Tuning an antibody Fv against a heavy metal transport/detoxification protein

The target is a small heavy metal transport/detoxification protein, or possibly one domain of it. The site covers a face of its beta sheet and the neighbouring helical and loop residues, mixing exposed hydrophobic side chains with an acidic patch.

Target sequence: MEKASMYIFGMSCAGCVASVKMALEDVPGVKHAAVDLEQCMAVVEYEAPATVEQLEMAVKEAGFTVEK

Starting Fv: VH: EVQLLESGGGLVQPGGSLRLSCAASGFTFDTYFMSWVRQAPGKGLEWVSSIFVELDVTYYADSVKGRFTISRDNSKNTLYLQMNSLRAEDTAVYYCARQDSYEDSETGGLGVWGQGTTVTVSS VL: QAVLTQPASLSASPGASASLTCTLRSGIRLGDYFIYWYQQKPGSPPQYLLRYKSDSNKQQGSGVPSRFSGSKDASANAGILLISGLQSEDEADYYCMIYYRGQAVFGGGTKLTVL

The predicted pose of the binder on its target:
């Protein structure tokens, strides 16, 4: 079980938070994602087969900018 | 009513240890970011450590990394700061603070603060 | 890393306005972040005043008078706290803060004197 912090920009409301949370939790191997609008951050608990690269791609495909 | 109450401060020699407690009431803090912020006498605010309680993810200022440990006991609704290898520069008032949710339109950032507990590190 | 710089002190007359600046140093663009402002009086913990990201994304703290407002100067990469109609009770220390990579980064604070 691994944890990652991701820094996410472009989120402006609760709908954006929900979209990012759903996109992250849909990645196979993700156990839980918590998304914080004010901190511009998500914290993700995951295991194989999920990878950080897949998590970042999921956020980008949801329409948001990601920094590591 | 949301409240934070710090305790555990005191006088300690350099190299010593203390554990601070922050009792939370009026909310269940298991889904919040909780922080310790300190203020040396006559100085500004300095962030020390934070924990995202839900996932037990922790963050530390470089000045305390390796010496301080943030933790919690959800059954007691209490945040802790274990401080080891204390130095004179750790002398400060230590505040417990809660990040308010963006969903709470009346508050934001570190919106709830305790009264502080004083740590003095002196020979 | 993120560093916020504030002038150490500022004086202004009752009824006038004070403009408190908070400059983000380094290659970090302040426009991407909420800037938070706190007021602290002697012997008390800090109190949240307001946050500002843009005119469409800002929030006033509960009970904070509307004469306190936030803005940014993009060319200076700085946040601004404007206090209009200064009152004697506004004499306090003021801190800015941003969240940056899980950290709560504070500026050094400005002591506002009203005289």

The structures and binding effects here come from a prediction model, so treat them as presumably sensible guesses rather than measurements. Numbering is sequential along each chain and follows no antibody scheme.

At the start, heavy-chain CDR2 lies across the sheet around target Val43, the light chain reaches target Tyr7 and Phe9, and both chains close around target Glu38 and Gln39. Each trial is built on the best design so far and compared with it.

Trial 1 combines heavy-chain Phe29Ile and Asp100His. The phenylalanine has no steady target contact, and the aspartate grazes target Glu38. Computed binding goes up, and both mutations are kept. The histidine hydrogen-bonds to target Asp36 and rests against Glu38, although some packing is lost elsewhere. Taking a negative charge away from this acidic patch probably helps, but neither mutation is tested alone.

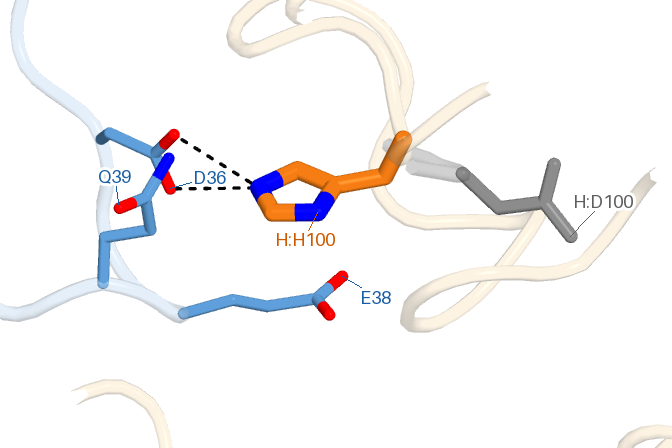
Heavy-chain Asp100His by target Asp36, Glu38 and Gln39, with the old side chain gray, the new one orange and target residues blue. These views use one predicted model apiece and draw its polar contacts as dashes; the text goes by what most predictions agree on, which may be fewer bonds.

Trial 2 makes light-chain Phe34Ser and Asn57Lys. The ring lies against target Glu38, while the asparagine hydrogen-bonds to the backbone of target Ser12. The pair is predicted to impair binding severely and is dropped. No reliable pose emerges, so the loss of those contacts is only a plausible cause.

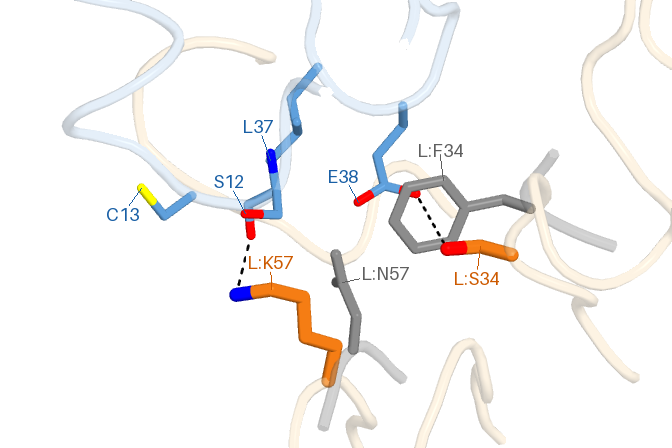
Light-chain Phe34Ser and Asn57Lys near target Ser12 and Glu38.

Trial 3 tries light-chain Arg101Gly and Gly102Ile. The arginine leans on target Tyr7 and hydrogen-bonds to the Lys68 backbone; the glycine skims target Tyr7, Gln39 and Met41. Computed binding goes down sharply. The complex is uncertain, but the pair may remove an anchor while crowding the space beside it.

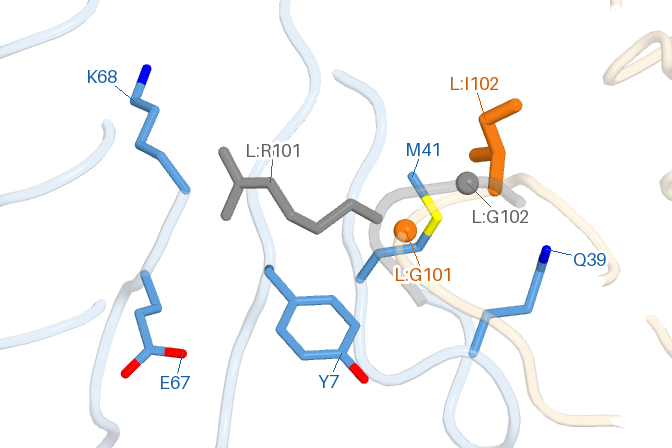
Light-chain Arg101Gly and Gly102Ile near target Tyr7, Met41 and Lys68.

In trial 4, heavy-chain Val57Leu changes a residue touching target Lys3 and Val43, and light-chain Arg51Tyr changes a framework residue salt-bridged to target Glu38. Computed binding goes down. The leucine retains only target Val43, and the tyrosine hardly reaches Glu38. The missing salt bridge is a likely cost.

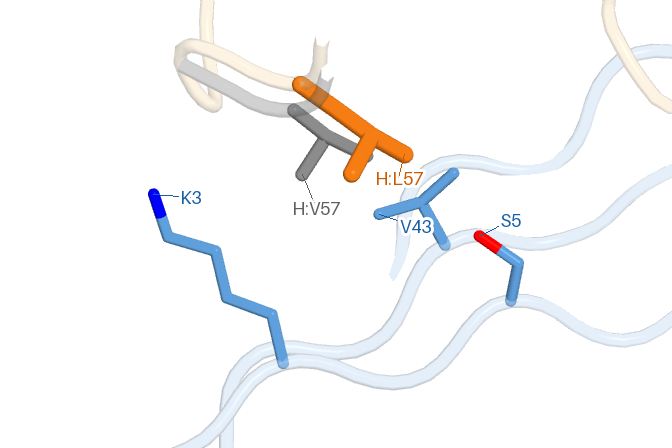
Heavy-chain Val57Leu beside target Lys3, Ser5 and Val43.

Trial 5 pairs heavy-chain Gly109Asp with light-chain Phe34Tyr. The glycine brushes target Glu38, and the phenylalanine packs against it. This is predicted to impair binding. The tyrosine preserves the packing, while the aspartate finds no steady partner and may be repelled by the acidic patch.

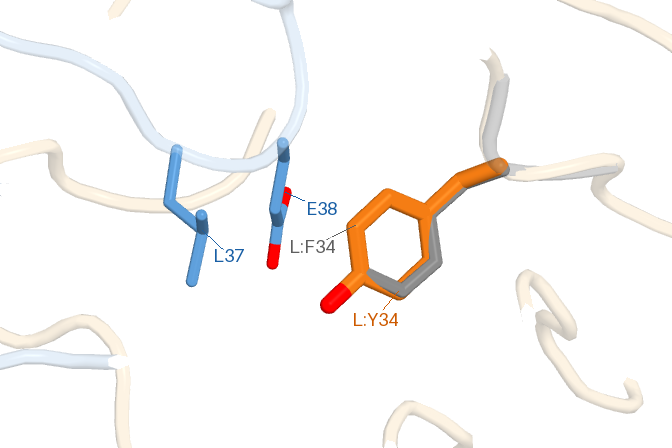
Light-chain Phe34Tyr beside target Leu37 and Glu38.

Trial 6 uses heavy-chain Gly109Asp with light-chain Asp32Pro, replacing the glycine near target Glu38 and an aspartate resting on target Phe9. Computed binding goes far down. Proline still meets Phe9, the new aspartate has no steady contact, and heavy-chain Tyr59 leaves target Met41. Proline may add loop strain to an unfavorable charge.

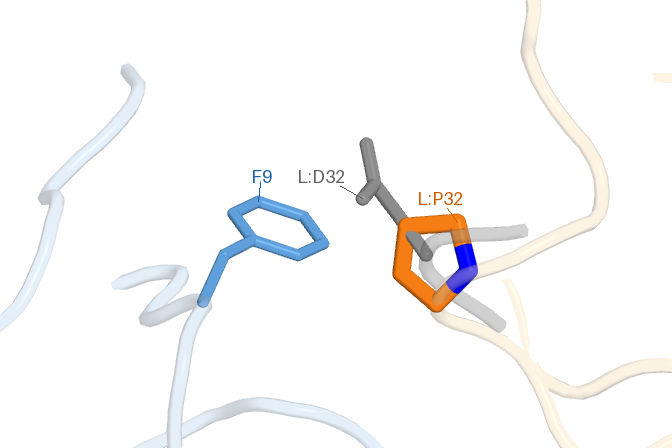
Light-chain Asp32Pro beside target Phe9.

Trial 7 makes heavy-chain Tyr59Val and Gln99Asn. The tyrosine hydrogen-bonds to target Ser5 and covers Met41, and the glutamine lies against target Gln39. Together they are predicted to impair binding greatly. Valine loses steady contact and asparagine only grazes Gln39. Both seem too short, despite some new packing elsewhere.

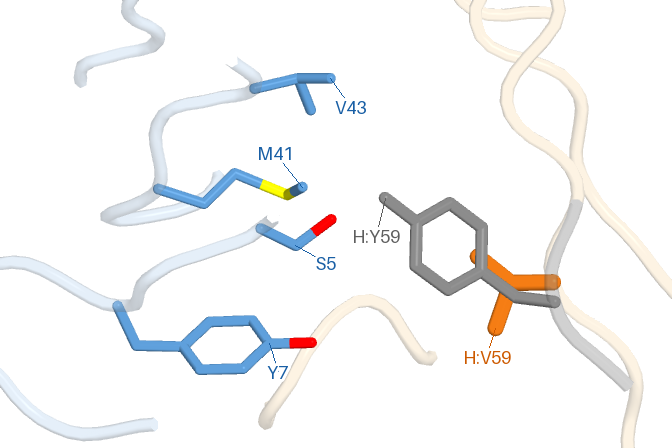
Heavy-chain Tyr59Val near target Ser5 and Met41.

Trial 8 introduces light-chain Arg101Lys and Gly102Thr, where the arginine holds target Tyr7 and Lys68 and the glycine sits close to target Met41. Computed binding goes down steeply. Lysine keeps the arginine's contacts and threonine packs against target Tyr7 and Met41, but heavy-chain Tyr59 loses Met41. Crowding is possible, though the contacts hardly explain so large a drop.

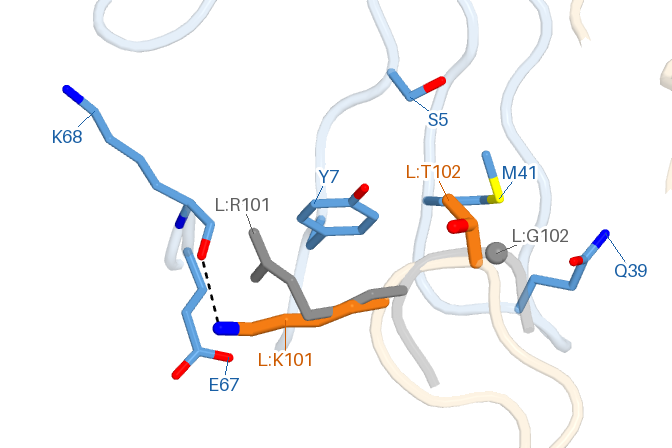
Light-chain Arg101Lys and Gly102Thr near target Tyr7, Met41 and Lys68.

Trial 9 tests heavy-chain Glu54Arg and Tyr59Pro, whose original residues hydrogen-bond to target His32 and Ser5, respectively. The mutations are predicted to impair binding badly, and no dependable pose results. Proline cannot replace the tyrosine's ring or hydroxyl, and arginine may suit the target histidine less than glutamate does.

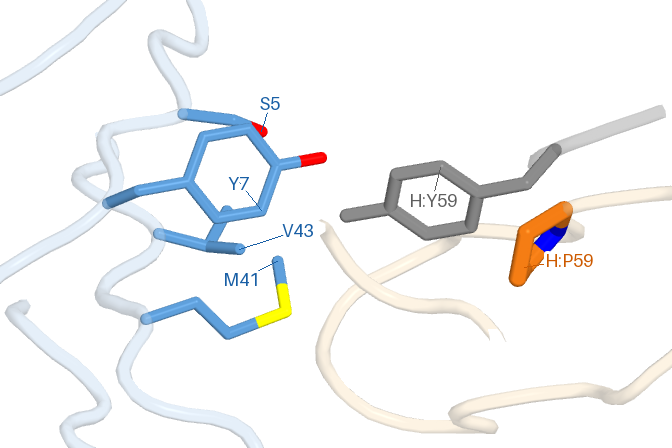
Heavy-chain Tyr59Pro near target Ser5 and Met41.

Trial 10 makes light-chain Asp32Val and Arg101Glu. The aspartate touches target Phe9, and the arginine touches target Tyr7 and Lys68. Computed binding goes down a long way, with the placement unresolved. The charge reversal plausibly sets up repulsion with nearby target Glu67.

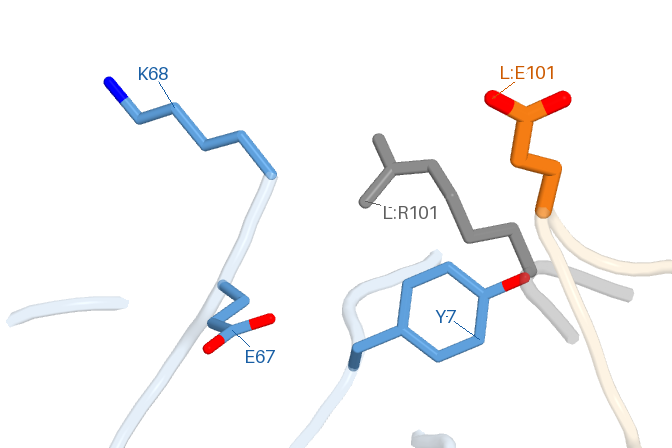
Light-chain Arg101Glu beside target Tyr7, Glu67 and Lys68.

Trial 11 combines heavy-chain His100Tyr, at the contact with target Asp36 and Glu38, and light-chain Asp32Ser, at target Phe9. It is predicted to impair binding strongly. Both new residues keep their packing partners, but the hydrogen bond to target Asp36 disappears and heavy-chain Tyr102 also leaves that residue. Packing alone appears insufficient at this patch.

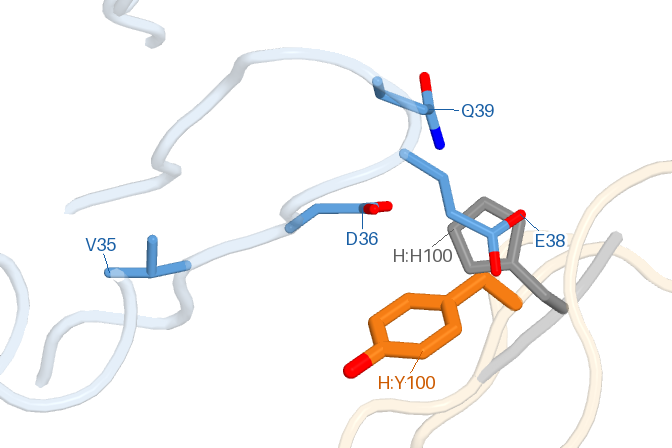
Heavy-chain His100Tyr near target Asp36 and Glu38.

In trial 12, heavy-chain Gln99Glu and His100Asn replace the glutamine against target Gln39 and the histidine against target Asp36 and Glu38. Computed binding goes down heavily. There is no trustworthy pose to inspect, but another carboxylate beside the acidic patch is a reasonable suspect.

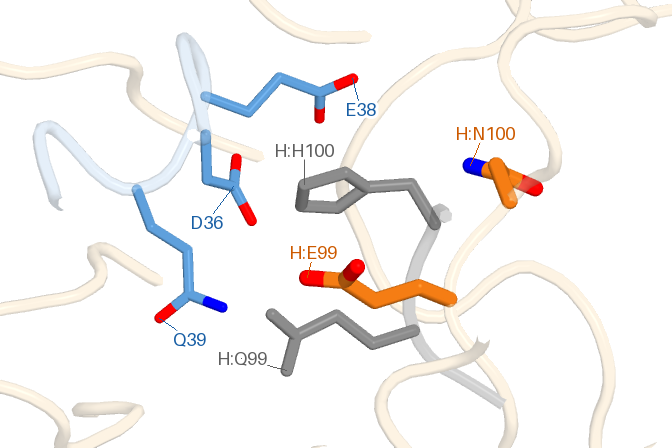
Heavy-chain Gln99Glu and His100Asn, overlaid on the earlier design's pose, near target Asp36, Glu38 and Gln39.

Trial 13 pairs heavy-chain Tyr102Lys with light-chain Arg101Ile. The tyrosine covers target Ala34 and Asp36, and the arginine meets target Tyr7 and Lys68. This is predicted to impair binding severely, leaving the docking uncertain. Any charge benefit from lysine may be outweighed by losing the ring and the arginine's polar reach.

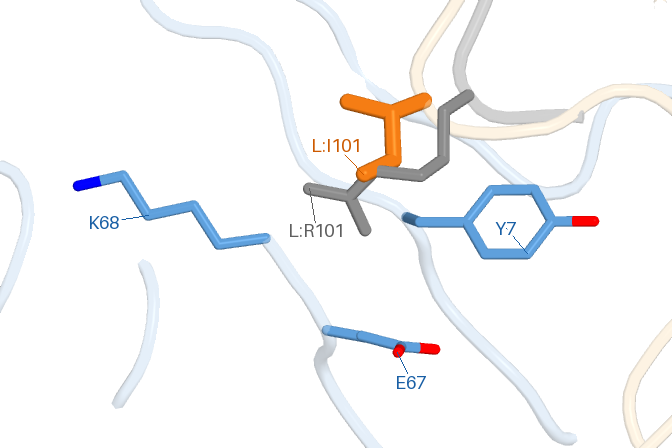
Light-chain Arg101Ile beside target Tyr7, Glu67 and Lys68.

Trial 14 tries heavy-chain Val57Asp and Tyr102Glu. The valine sits on target Lys3 and Val43, and the tyrosine on target Ala34 and Asp36. Computed binding goes down sharply, without a settled pose. Carboxylates are probably poor neighbours for the target's hydrophobic Val43 and acidic Asp36.

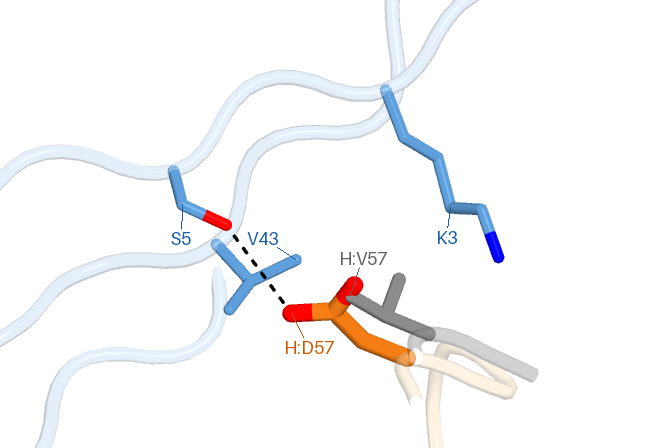
Heavy-chain Val57Asp beside target Lys3, Ser5 and Val43.

Trial 15 makes heavy-chain Phe33Tyr and Thr107Glu. The phenylalanine lies against target Gln39 and Met41, while the threonine has no steady target contact. The pair is predicted to improve binding and joins the trial 1 mutations in the best design so far. Tyrosine keeps the same packing and glutamate finds no steady partner, so the contacts do not explain the gain.

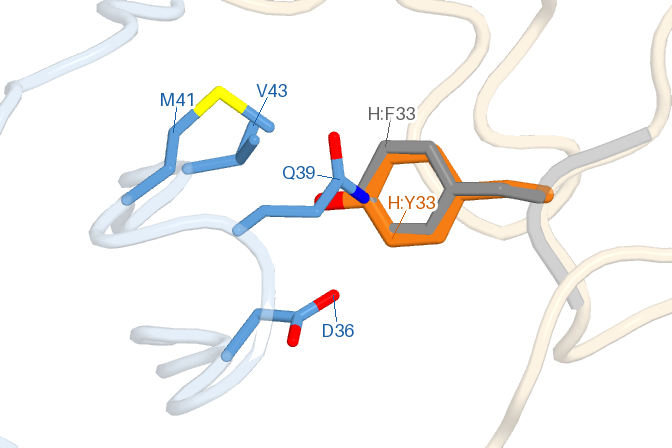
Heavy-chain Phe33Tyr near target Gln39 and Met41.

Trial 16 combines heavy-chain Leu55Phe and light-chain Asp32Tyr. The leucine nestles among target His32, Val43 and Glu45, with a backbone hydrogen bond to Lys3; the aspartate touches target Phe9. Computed binding goes far down. Those contacts survive and the phenylalanine also reaches target Ala34, but heavy-chain Phe52 shifts from Ala34 to Gln39 and Met41, while heavy-chain Tyr33 and Tyr59 lose target Met41. The extra bulk may displace its neighbours.

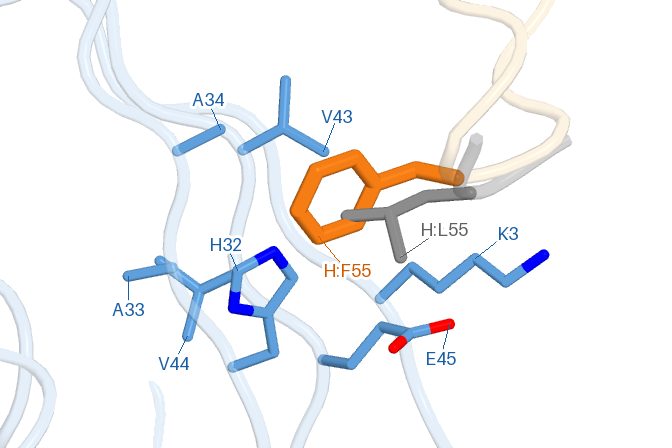
Heavy-chain Leu55Phe among target His32, Ala34, Val43 and Glu45.

Trial 17 tests heavy-chain Glu54Tyr and light-chain Tyr99Ser. The glutamate hydrogen-bonds to target His32, and the original tyrosine packs against target Gln39. These mutations are predicted to impair binding greatly. The pose is unreliable, though losing either interaction could contribute.

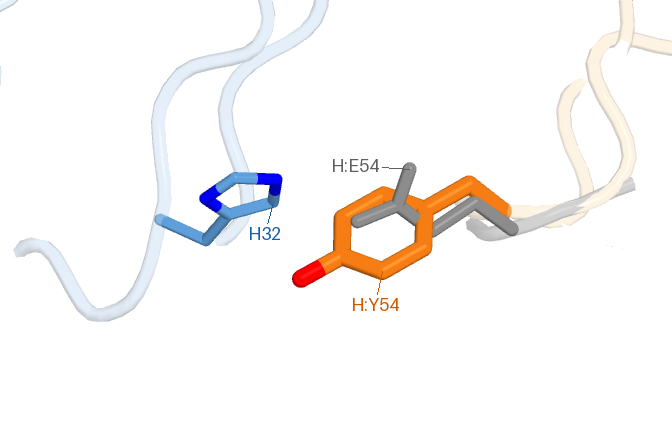
Heavy-chain Glu54Tyr, overlaid on the earlier design's pose, beside target His32.

Trial 18 makes light-chain Tyr36Gln and Gly102Ala. The tyrosine hydrogen-bonds to target Glu38, and the glycine skims target Tyr7, Gln39 and Met41. Computed binding goes up, and both are kept. Glutamine preserves the hydrogen bond, alanine packs against target Met41, and light-chain Tyr99 regains target Glu38. A methyl group may fill a gap too small for threonine or isoleucine, though the two mutations cannot be credited separately.

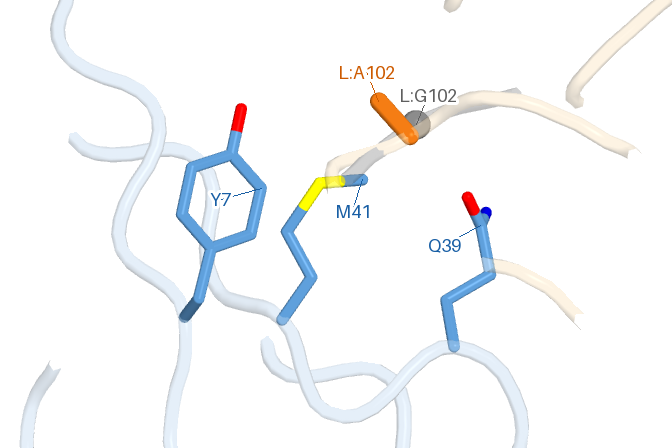
Light-chain Gly102Ala beside target Tyr7, Gln39 and Met41.

The best design overall carries heavy-chain Phe29Ile, Phe33Tyr, Asp100His and Thr107Glu, plus light-chain Tyr36Gln and Gly102Ala. Its computed binding is far above that of the start, and its interface is modelled with confidence.

Final Fv: VH: EVQLLESGGGLVQPGGSLRLSCAASGFTIDTYYMSWVRQAPGKGLEWVSSIFVELDVTYYADSVKGRFTISRDNSKNTLYLQMNSLRAEDTAVYYCARQHSYEDSEEGGLGVWGQGTTVTVSS VL: QAVLTQPASLSASPGASASLTCTLRSGIRLGDYFIQWYQQKPGSPPQYLLRYKSDSNKQQGSGVPSRFSGSKDASANAGILLISGLQSEDEADYYCMIYYRAQAVFGGGTKLTVL

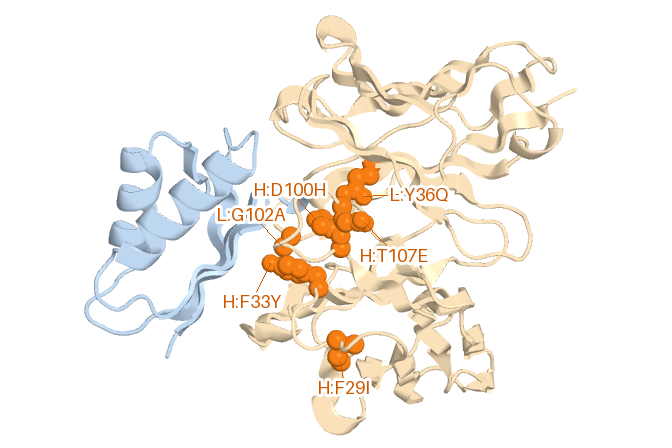
The whole final complex, with the target pale blue, the binder pale orange and side chains that differ from the start as orange spheres.

Because every mutation comes with a partner, preferences at single positions remain inferences. Around target Asp36, Glu38 and Gln39, the predictions favor hydrogen-bond donors and a positive charge: heavy-chain Gln99 and His100, and light-chain Gln36 and Arg51. Aromatic rings at heavy-chain 102 and light-chain 34 and 99 enclose the patch.

On the sheet, they favor aromatics at heavy-chain 33, 52 and 59, moderate aliphatic bulk at heavy-chain Leu55 and Val57, and a small light-chain Ala102 against target Met41. At the edges, they favor keeping heavy-chain Glu54 by target His32, light-chain Asp32 by target Phe9, and light-chain Arg101 by target Tyr7, Glu67 and Lys68. They disfavor new acids facing the target's carboxylates, shortened side chains that no longer reach their partners, and added bulk that disturbs the packing around target Met41.